Researcher: The target is an acyl carrier protein from Actinomycetota: MTTVAEPAQLHDLIADVLDLDPGTVTDADTPATLPAWTSLRHLQLVVTLEEVYAVSFAYEEVRDVPSIGFLRDLLRGKGAAV

The starting binder is a nanobody: QVQLVESGGGLVQAGGSLRLSCAASGRTFSLKAMGWFRQAPGKEREFVAAIYPRLGSTYYADSVKGRFTISRDNAKNTVYLQMNSLKPEDTAVYYCAAQSQYFSARTAEYYDYWGQGTQVTVSS

Predicted complex (target, then binder):
């Protein structure tokens, strides 16, 4: 399965959804530090992560995401290899 | 602003193989997903396969898993559908499609660009 994302690929996936250059996001980034992370982009990100990592999010889990690091931990808890 | 041109359709006997090509031209830098859909006469269009070219992730309808393979040219503007072990129920017009924004790659309504289609006919 060549479709499983590696840890470094999570940042590149997120950057691509937000239309940011590769290597420009970190686990410390938040919706406040990344202006491109708008409400629309948040929805696109959630849907894309569910599809890529074959996971499901409850609304409460992703309504307020404090950081990319939190999102990585949430994905790991659901079995994603991030 | 983006044009998609399919090729490679035709008539083939059951058990045979075909390779479809989809060449994209125009403002292709904005494309996030490319995929194949098919429609048989009197039926609704259905998802076949998709790829997120920048991520390398691929997705298949259950009816084609293990038989069809979607892939991308390293030059980034052509997507292929290798169809093996073809069955009469694979007979349809196959459409290439592309998305300019990330949403679901399996959902036709999120695809902004569509080719004109190429006929695939599988005889028994």
């Amino acid at each position: 399965m060549t479709t499983v994302a590696e840890p470094a690929q999570l940042h590149d996936l997120i950057a691509d959804v937000l239309d940011l250059d590769p290597g420009t996001v970190t686990d410390a980034d938040t919706p406040a530090t990344l202006p491109a992370w708008t409400s629309l982009r948040h929805l696109q990100l959630v849907v894309t992560l569910e599809e890529v990592y074959a996971v499901s999010f409850a609304y409460e889990e992703v309504r307020d995401v404090p950081s990319i690091g939190f999102l990585r931990d949430l994905l790991r808890g659901k079995g994603a290899a991030v | 602003q983006v044009q998609l041109v399919e090729s490679g359709g035709g008539l083939v006997q059951a058990g045979g193989s075909l390779r479809l090509s989809c060449a994209a031209s125009g403002r292709t830098f904005s494309l996030k997903a490319m995929g194949w859909f098919r429609q048989a006469p009197g039926k609704e269009r259905e998802f076949v396969a998709a790829i997120y070219p920048r991520l390398g992730s691929t997705y298949y309808a259950d009816s084609v898993k293990g038989r069809f393979t979607i892939s991308r040219d390293n030059a980034k503007n052509t997507v292929y559908l290798q169809m093996n072990s073809l069955k009469p129920e694979d007979t349809a017009v196959y459409y290439c499609a592309a998305q300019s924004q990330y949403f679901s790659a399996r959902t036709a309504e999120y695809y902004d660009y569509w080719g004109q289609g190429t006929q695939v006919t599988v005889s028994s």

How does it sit on the target?

Modeller: The predictions cannot place it reliably. All structures and binding effects here are computed estimates that await experimental confirmation. Numbering runs sequentially along each chain, without an antibody scheme.

Researcher: The first step is p.Ser57Arg/p.Phe103Tyr, in the binder's CDR2 and CDR3 loops. What does it do to the interaction?

Modeller: It is predicted to loosen it. The pose remains uncertain, so contacts cannot explain why. The starting design stays as the template, the best design so far.

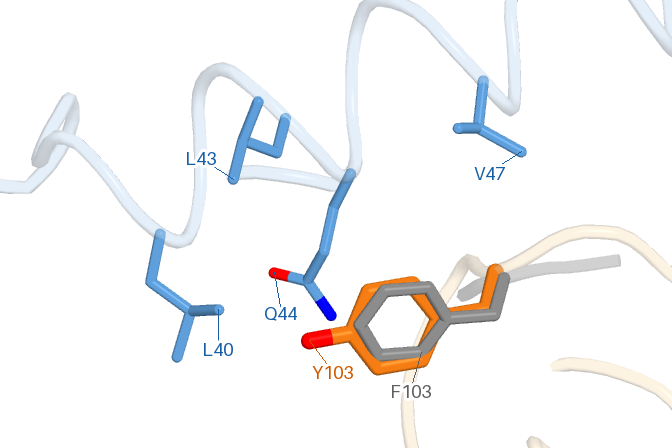
Binder edit p.Phe103Tyr, old side chain gray and new orange, with target Leu40, Leu43, Gln44 and Val47 in blue. Throughout, dashed lines are the polar contacts of just the one model drawn; the text counts only contacts that most of the models share.

Researcher: Does p.Tyr59Phe, in CDR2, weaken or strengthen binding?

Modeller: It greatly strengthens predicted binding and enters the template. A definite pose emerges, with Phe59 against Glu51 in a target helix. Only a hydroxyl is removed, which suggests that this polar group is hard to accommodate there.

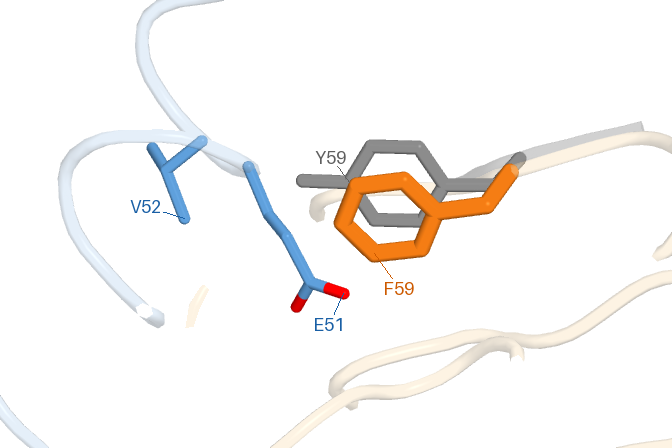
Binder edit p.Tyr59Phe with target Glu51 and Val52.

Researcher: Binder Phe103 rests on target Leu40 and Gln44, while Ala108 has no lasting contact. Would p.Phe103Tyr/p.Ala108Glu lose grip?

Modeller: Yes, its modelled grip loosens, so the template stands. Tyr103 keeps Gln44 but leaves Leu40, and Glu108 finds no steady partner. Losing Leu40 may outweigh a new contact between binder Phe59 and target Val52, though neither edit is isolated.

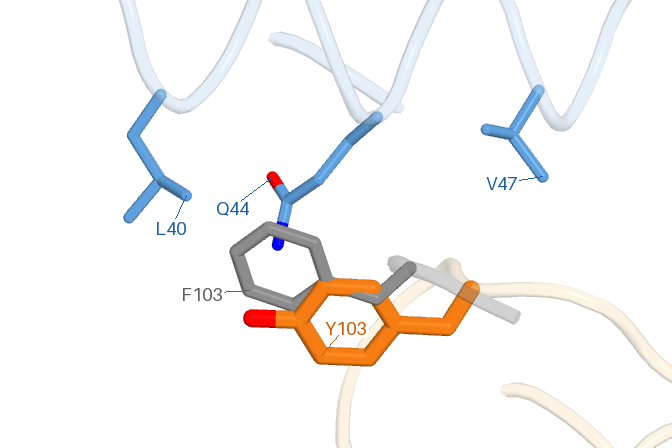
Binder edit p.Phe103Tyr with target Leu40, Gln44 and Val47.

Researcher: In CDR2, Arg54 forms a salt bridge with target Asp16, Leu55 lies against target Leu13, and Ser57 grazes target Val52. Is p.Arg54Ser/p.Leu55Thr/p.Ser57Thr an improvement or a regression?

Modeller: A large predicted regression, with no dependable pose. Small polar side chains probably cannot replace the charge pairing and hydrophobic packing.

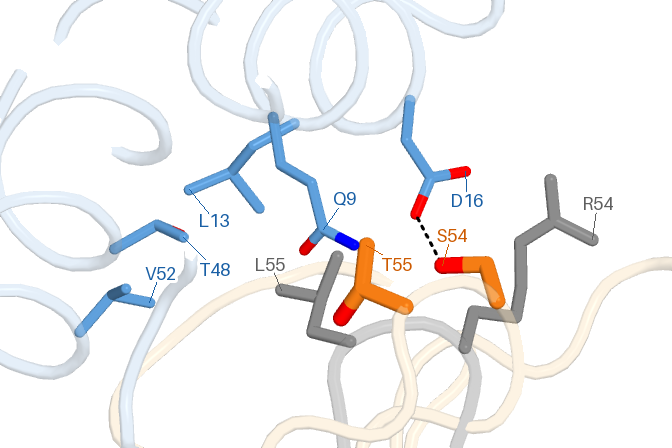
Binder edits p.Arg54Ser/p.Leu55Thr with target Gln9, Leu13, Asp16, Thr48 and Val52.

Researcher: In CDR3, Gln101 hydrogen-bonds to target Gln44, while Gln99 and Tyr110 lack steady contacts. Is p.Gln99Met/p.Gln101Glu/p.Tyr110Glu predicted to bind more strongly?

Modeller: Yes, it appears to, and all three edits join the template. Glu101 keeps the hydrogen bond, and the other two remain unengaged. Binder Arg106 gains a salt bridge to target Glu51, and Phe59 reaches target Val52. Binder Lys32 loses its bridge to target Asp16, and Tyr52 its hydrogen bond to target Glu51. Negative charge near target Arg41 may help, but no single edit can be credited.

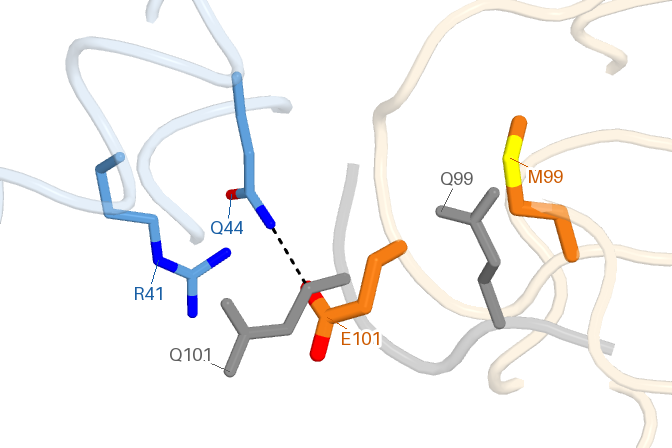
Binder edits p.Gln99Met/p.Gln101Glu with target Arg41 and Gln44.

Researcher: Binder Glu101 and Ser104 hydrogen-bond to target Gln44 and Glu51 respectively, and binder Ala105 brushes Glu51. What does p.Glu101Asp/p.Ser104His/p.Ala105Leu do to the interaction?

Modeller: It loosens the computed interaction sharply. Asp101 keeps Gln44 and pairs with target Arg41, but His104 trades the Glu51 bond for packing against target Val47. The pose shifts, costing CDR2 some contacts while others form. The bulkier side chains at 104 and 105 may be displacing the binder.

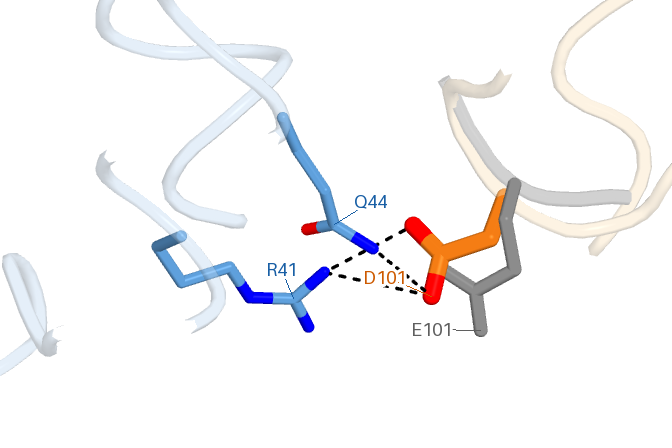
Binder edit p.Glu101Asp with target Arg41 and Gln44.

Researcher: Binder Tyr52 touches target Val52. Leu55 meets target Leu13 and Asp16, with a backbone bond to Ala8. Tyr102 hydrogen-bonds to target Asp16 and covers Val17. Does p.Tyr52Arg/p.Leu55Phe/p.Tyr102Arg weaken or strengthen binding?

Modeller: It severely weakens predicted binding, and the placement becomes uncertain. Charged arginines are plausibly poor substitutes for rings lying against valines.

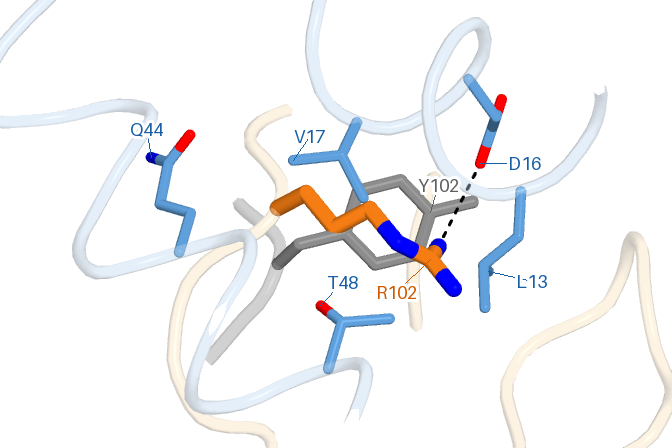
Binder edit p.Tyr102Arg with target Leu13, Asp16, Val17, Gln44 and Thr48.

Researcher: Would p.Phe103Val, replacing the ring on target Leu40 and Gln44, lose grip?

Modeller: Yes, its expected grip loosens greatly. Val103 only skims target Val47, and binder Arg106 loses its bridge to target Glu51. Valine is hydrophobic but seems too short to span this surface.

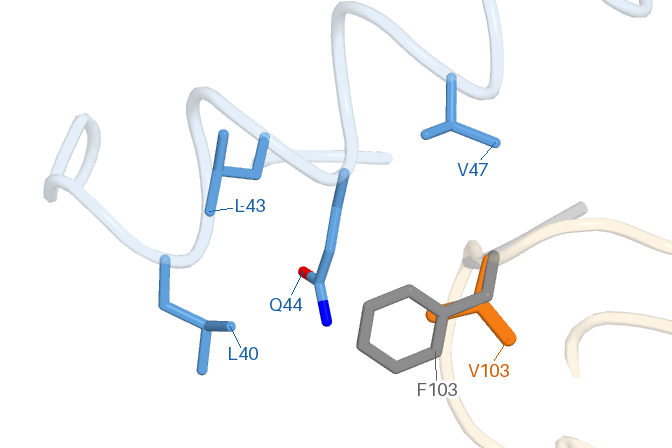
Binder edit p.Phe103Val with target Leu40, Leu43, Gln44 and Val47.

Researcher: Binder Gly56 lightly touches target Ala5 and Pro7, while Tyr102 and Ser104 bond to target Asp16 and Glu51. Is p.Gly56Arg/p.Tyr102Phe/p.Ser104Thr an improvement or a regression?

Modeller: A steep predicted regression, without a settled pose. Phenylalanine lacks the hydroxyl suited to Asp16, though crowding at 56 or 104 could also be responsible.

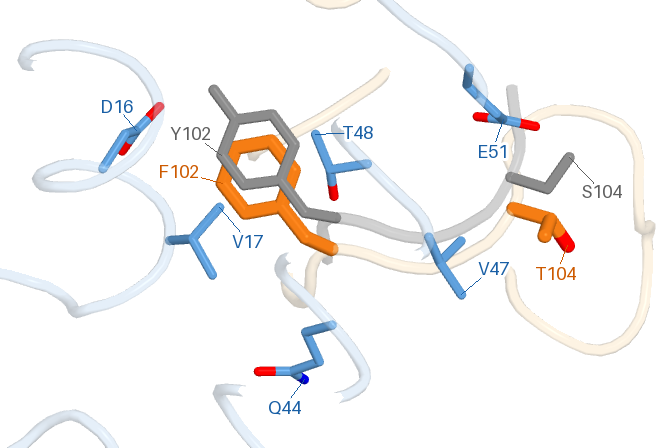
Binder edits p.Tyr102Phe/p.Ser104Thr with target Asp16, Val17, Gln44 and Glu51.

Researcher: Binder Glu101 bonds to target Gln44, and Arg106 pairs with target Glu51. Is p.Glu101Leu/p.Arg106Thr predicted to bind more strongly?

Modeller: No, it is predicted to bind far more weakly. Both replacements merely graze those partners, and binder Phe59 leaves target Val52. Binder Lys32 and Tyr52 regain their earlier polar contacts, apparently too little to offset those removed.

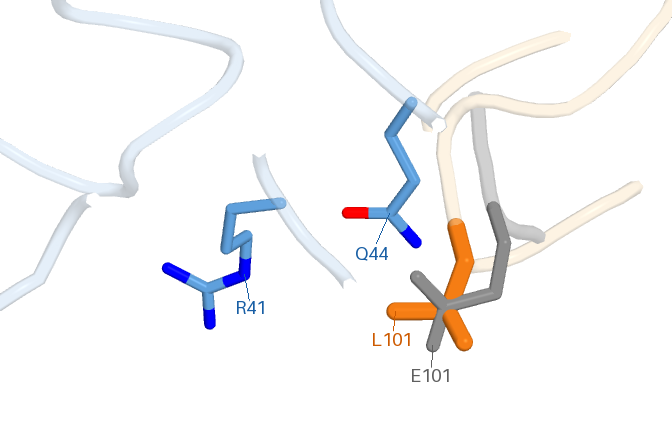
Binder edit p.Glu101Leu with target Arg41 and Gln44.

Researcher: The pair p.Phe103Tyr/p.Ala108Glu returns on the current template, where Phe103 still meets target Leu40 and Gln44, and Ala108 is unengaged. What happens to the interaction?

Modeller: It is predicted to tighten, and both edits join the template. Tyr103 now hydrogen-bonds to Gln44 as well as lying against it, while Glu108 has no stable contact. The same pair did worse earlier, so the intervening CDR3 edits may position the tyrosine to make that bond.

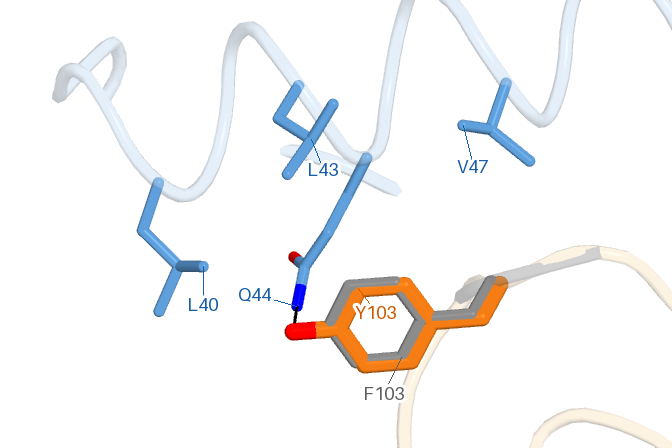
Binder edit p.Phe103Tyr with target Leu40, Leu43, Gln44 and Val47.

Researcher: Binder Ser57 brushes target Val52, Phe59 covers target Glu51 and Val52, and Tyr103 holds target Gln44. Does p.Ser57Phe/p.Phe59Ile/p.Tyr103Gln weaken or strengthen binding?

Modeller: It greatly weakens modelled binding. Phe57 reaches target Gln9, Leu13 and Val52, but Ile59 keeps only Glu51, and Gln103 just grazes target Val47. The added ring seemingly cannot make up for those removed.

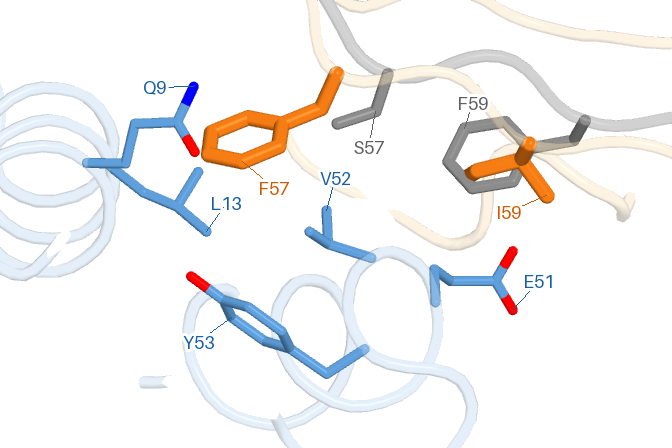
Binder edits p.Ser57Phe/p.Phe59Ile with target Gln9, Leu13, Glu51, Val52 and Tyr53.

Researcher: Would p.Phe59Arg, changing only the ring on target Glu51 and Val52, lose grip?

Modeller: Yes, predicted grip falls steeply, and no reliable pose remains. Although arginine could pair with glutamate, this spot appears to favor nonpolar packing.

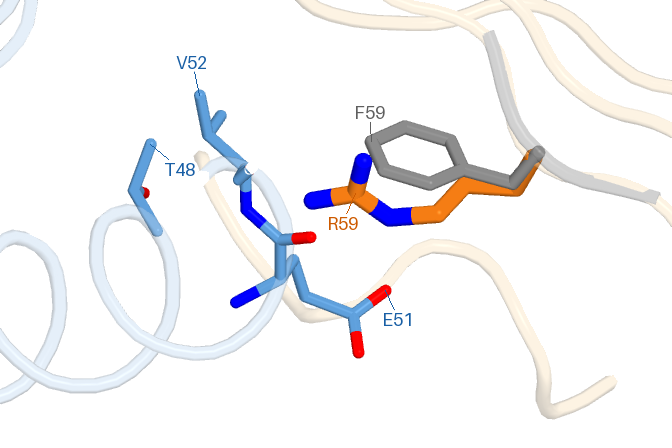
Binder edit p.Phe59Arg, overlaid on the template's pose, with target Thr48, Glu51 and Val52.

Researcher: Binder Tyr52 also lies against target Glu51 and Val52. Is p.Tyr52Phe an improvement or a regression?

Modeller: A large computed regression. Phe52 keeps Val52 but loses Glu51, while binder Lys32 gains a salt bridge to target Asp19. The hydroxyl probably helps seat this ring against Glu51, even though the template shows no hydrogen bond between them.

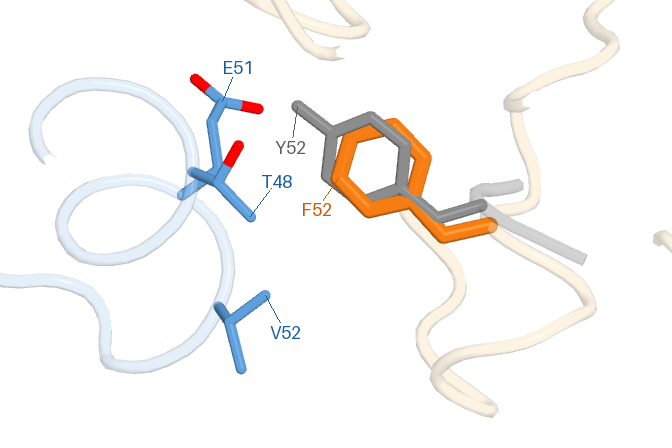
Binder edit p.Tyr52Phe with target Thr48, Glu51 and Val52.

Researcher: Binder Leu55 contacts target Leu13 and Asp16, and Tyr102 contacts target Asp16 and Val17. Is p.Leu55Pro/p.Tyr102Thr predicted to bind more strongly?

Modeller: No, predicted binding is much weaker, and the pose is unresolved. Proline may distort CDR2, and threonine probably lacks tyrosine's reach.

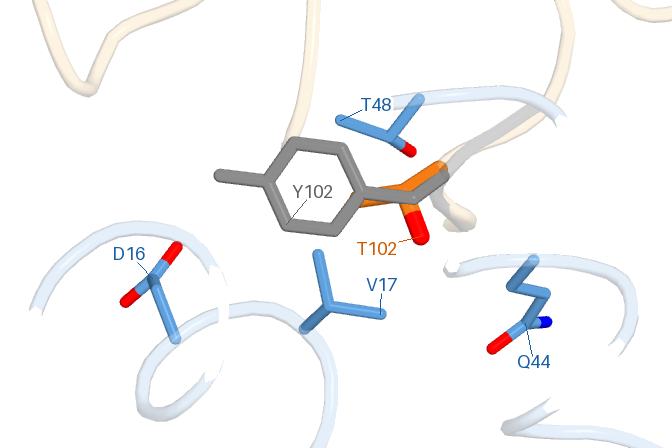
Binder edit p.Tyr102Thr, overlaid on the template's pose, with target Asp16, Val17, Gln44 and Thr48.

Researcher: Binder Glu101 now forms a salt bridge with target Arg41 and, like Tyr103, hydrogen-bonds to target Gln44. What does p.Glu101Gly/p.Tyr103Ser do to the interaction?

Modeller: It loosens the modelled interaction drastically, leaving no clear placement. Shortening both side chains likely releases that stretch of helix, and glycine may make the loop floppier.

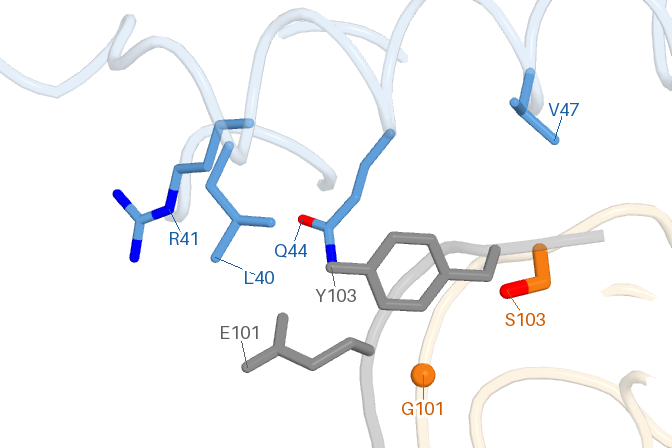
Binder edits p.Glu101Gly/p.Tyr103Ser with target Leu40, Arg41, Gln44 and Val47.

Researcher: Does p.Phe59Tyr, restoring the hydroxyl on the ring against target Glu51 and Val52, weaken or strengthen binding?

Modeller: It greatly weakens predicted binding, and the pose becomes uncertain again. This mirrors the second step, supporting the inference that a hydroxyl fits poorly here.

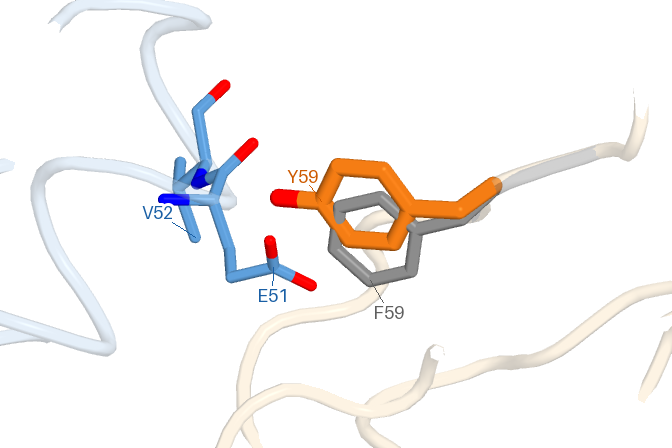
Binder edit p.Phe59Tyr, overlaid on the template's pose, with target Glu51 and Val52.

Researcher: Which design is best overall?

Modeller: The template from the eleventh step, carrying p.Tyr59Phe/p.Gln99Met/p.Gln101Glu/p.Phe103Tyr/p.Ala108Glu/p.Tyr110Glu. It has a confidently modelled interface and is predicted to bind far better than the start.

Its sequence is: QVQLVESGGGLVQAGGSLRLSCAASGRTFSLKAMGWFRQAPGKEREFVAAIYPRLGSTFYADSVKGRFTISRDNAKNTVYLQMNSLKPEDTAVYYCAAMSEYYSARTEEEYDYWGQGTQVTVSS

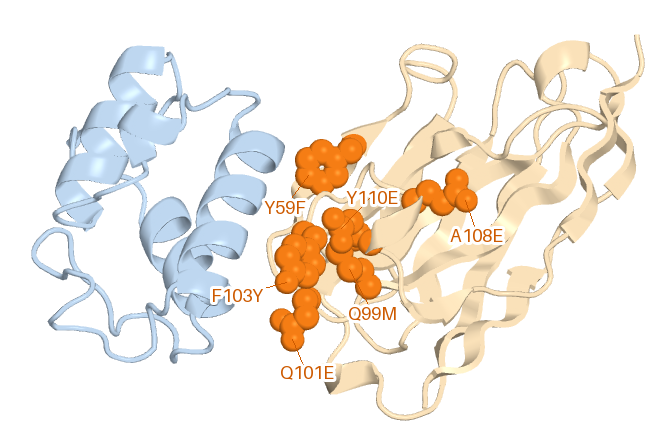
The final complex, target pale blue and binder pale orange, with side chains that differ from the start as orange spheres.

Researcher: What does this target want from a binder?

Modeller: The predictions favor holding three patches. At target Glu51 and Val52, they favor two different binder rings, Phe59 without a hydroxyl and Tyr52 with one, each supported by a single edit. Binder Ser104, Arg106 and the Ala105 backbone also engage Glu51.

At target Arg41 and Gln44, they favor acidic Glu101 and an aromatic residue at binder position 103, with tyrosine apparently useful once it can hydrogen-bond. At target Leu13, Asp16 and Val17, they favor the binder's positive Arg54, hydrophobic Leu55 and hydrogen-bonding Tyr102, although that evidence comes from combined edits.

They disfavor tyrosine or arginine at binder position 59, phenylalanine at 52 and losing the ring at 103. Less certainly, they disfavor shrinking the other anchors or adding bulk at 104 and 105.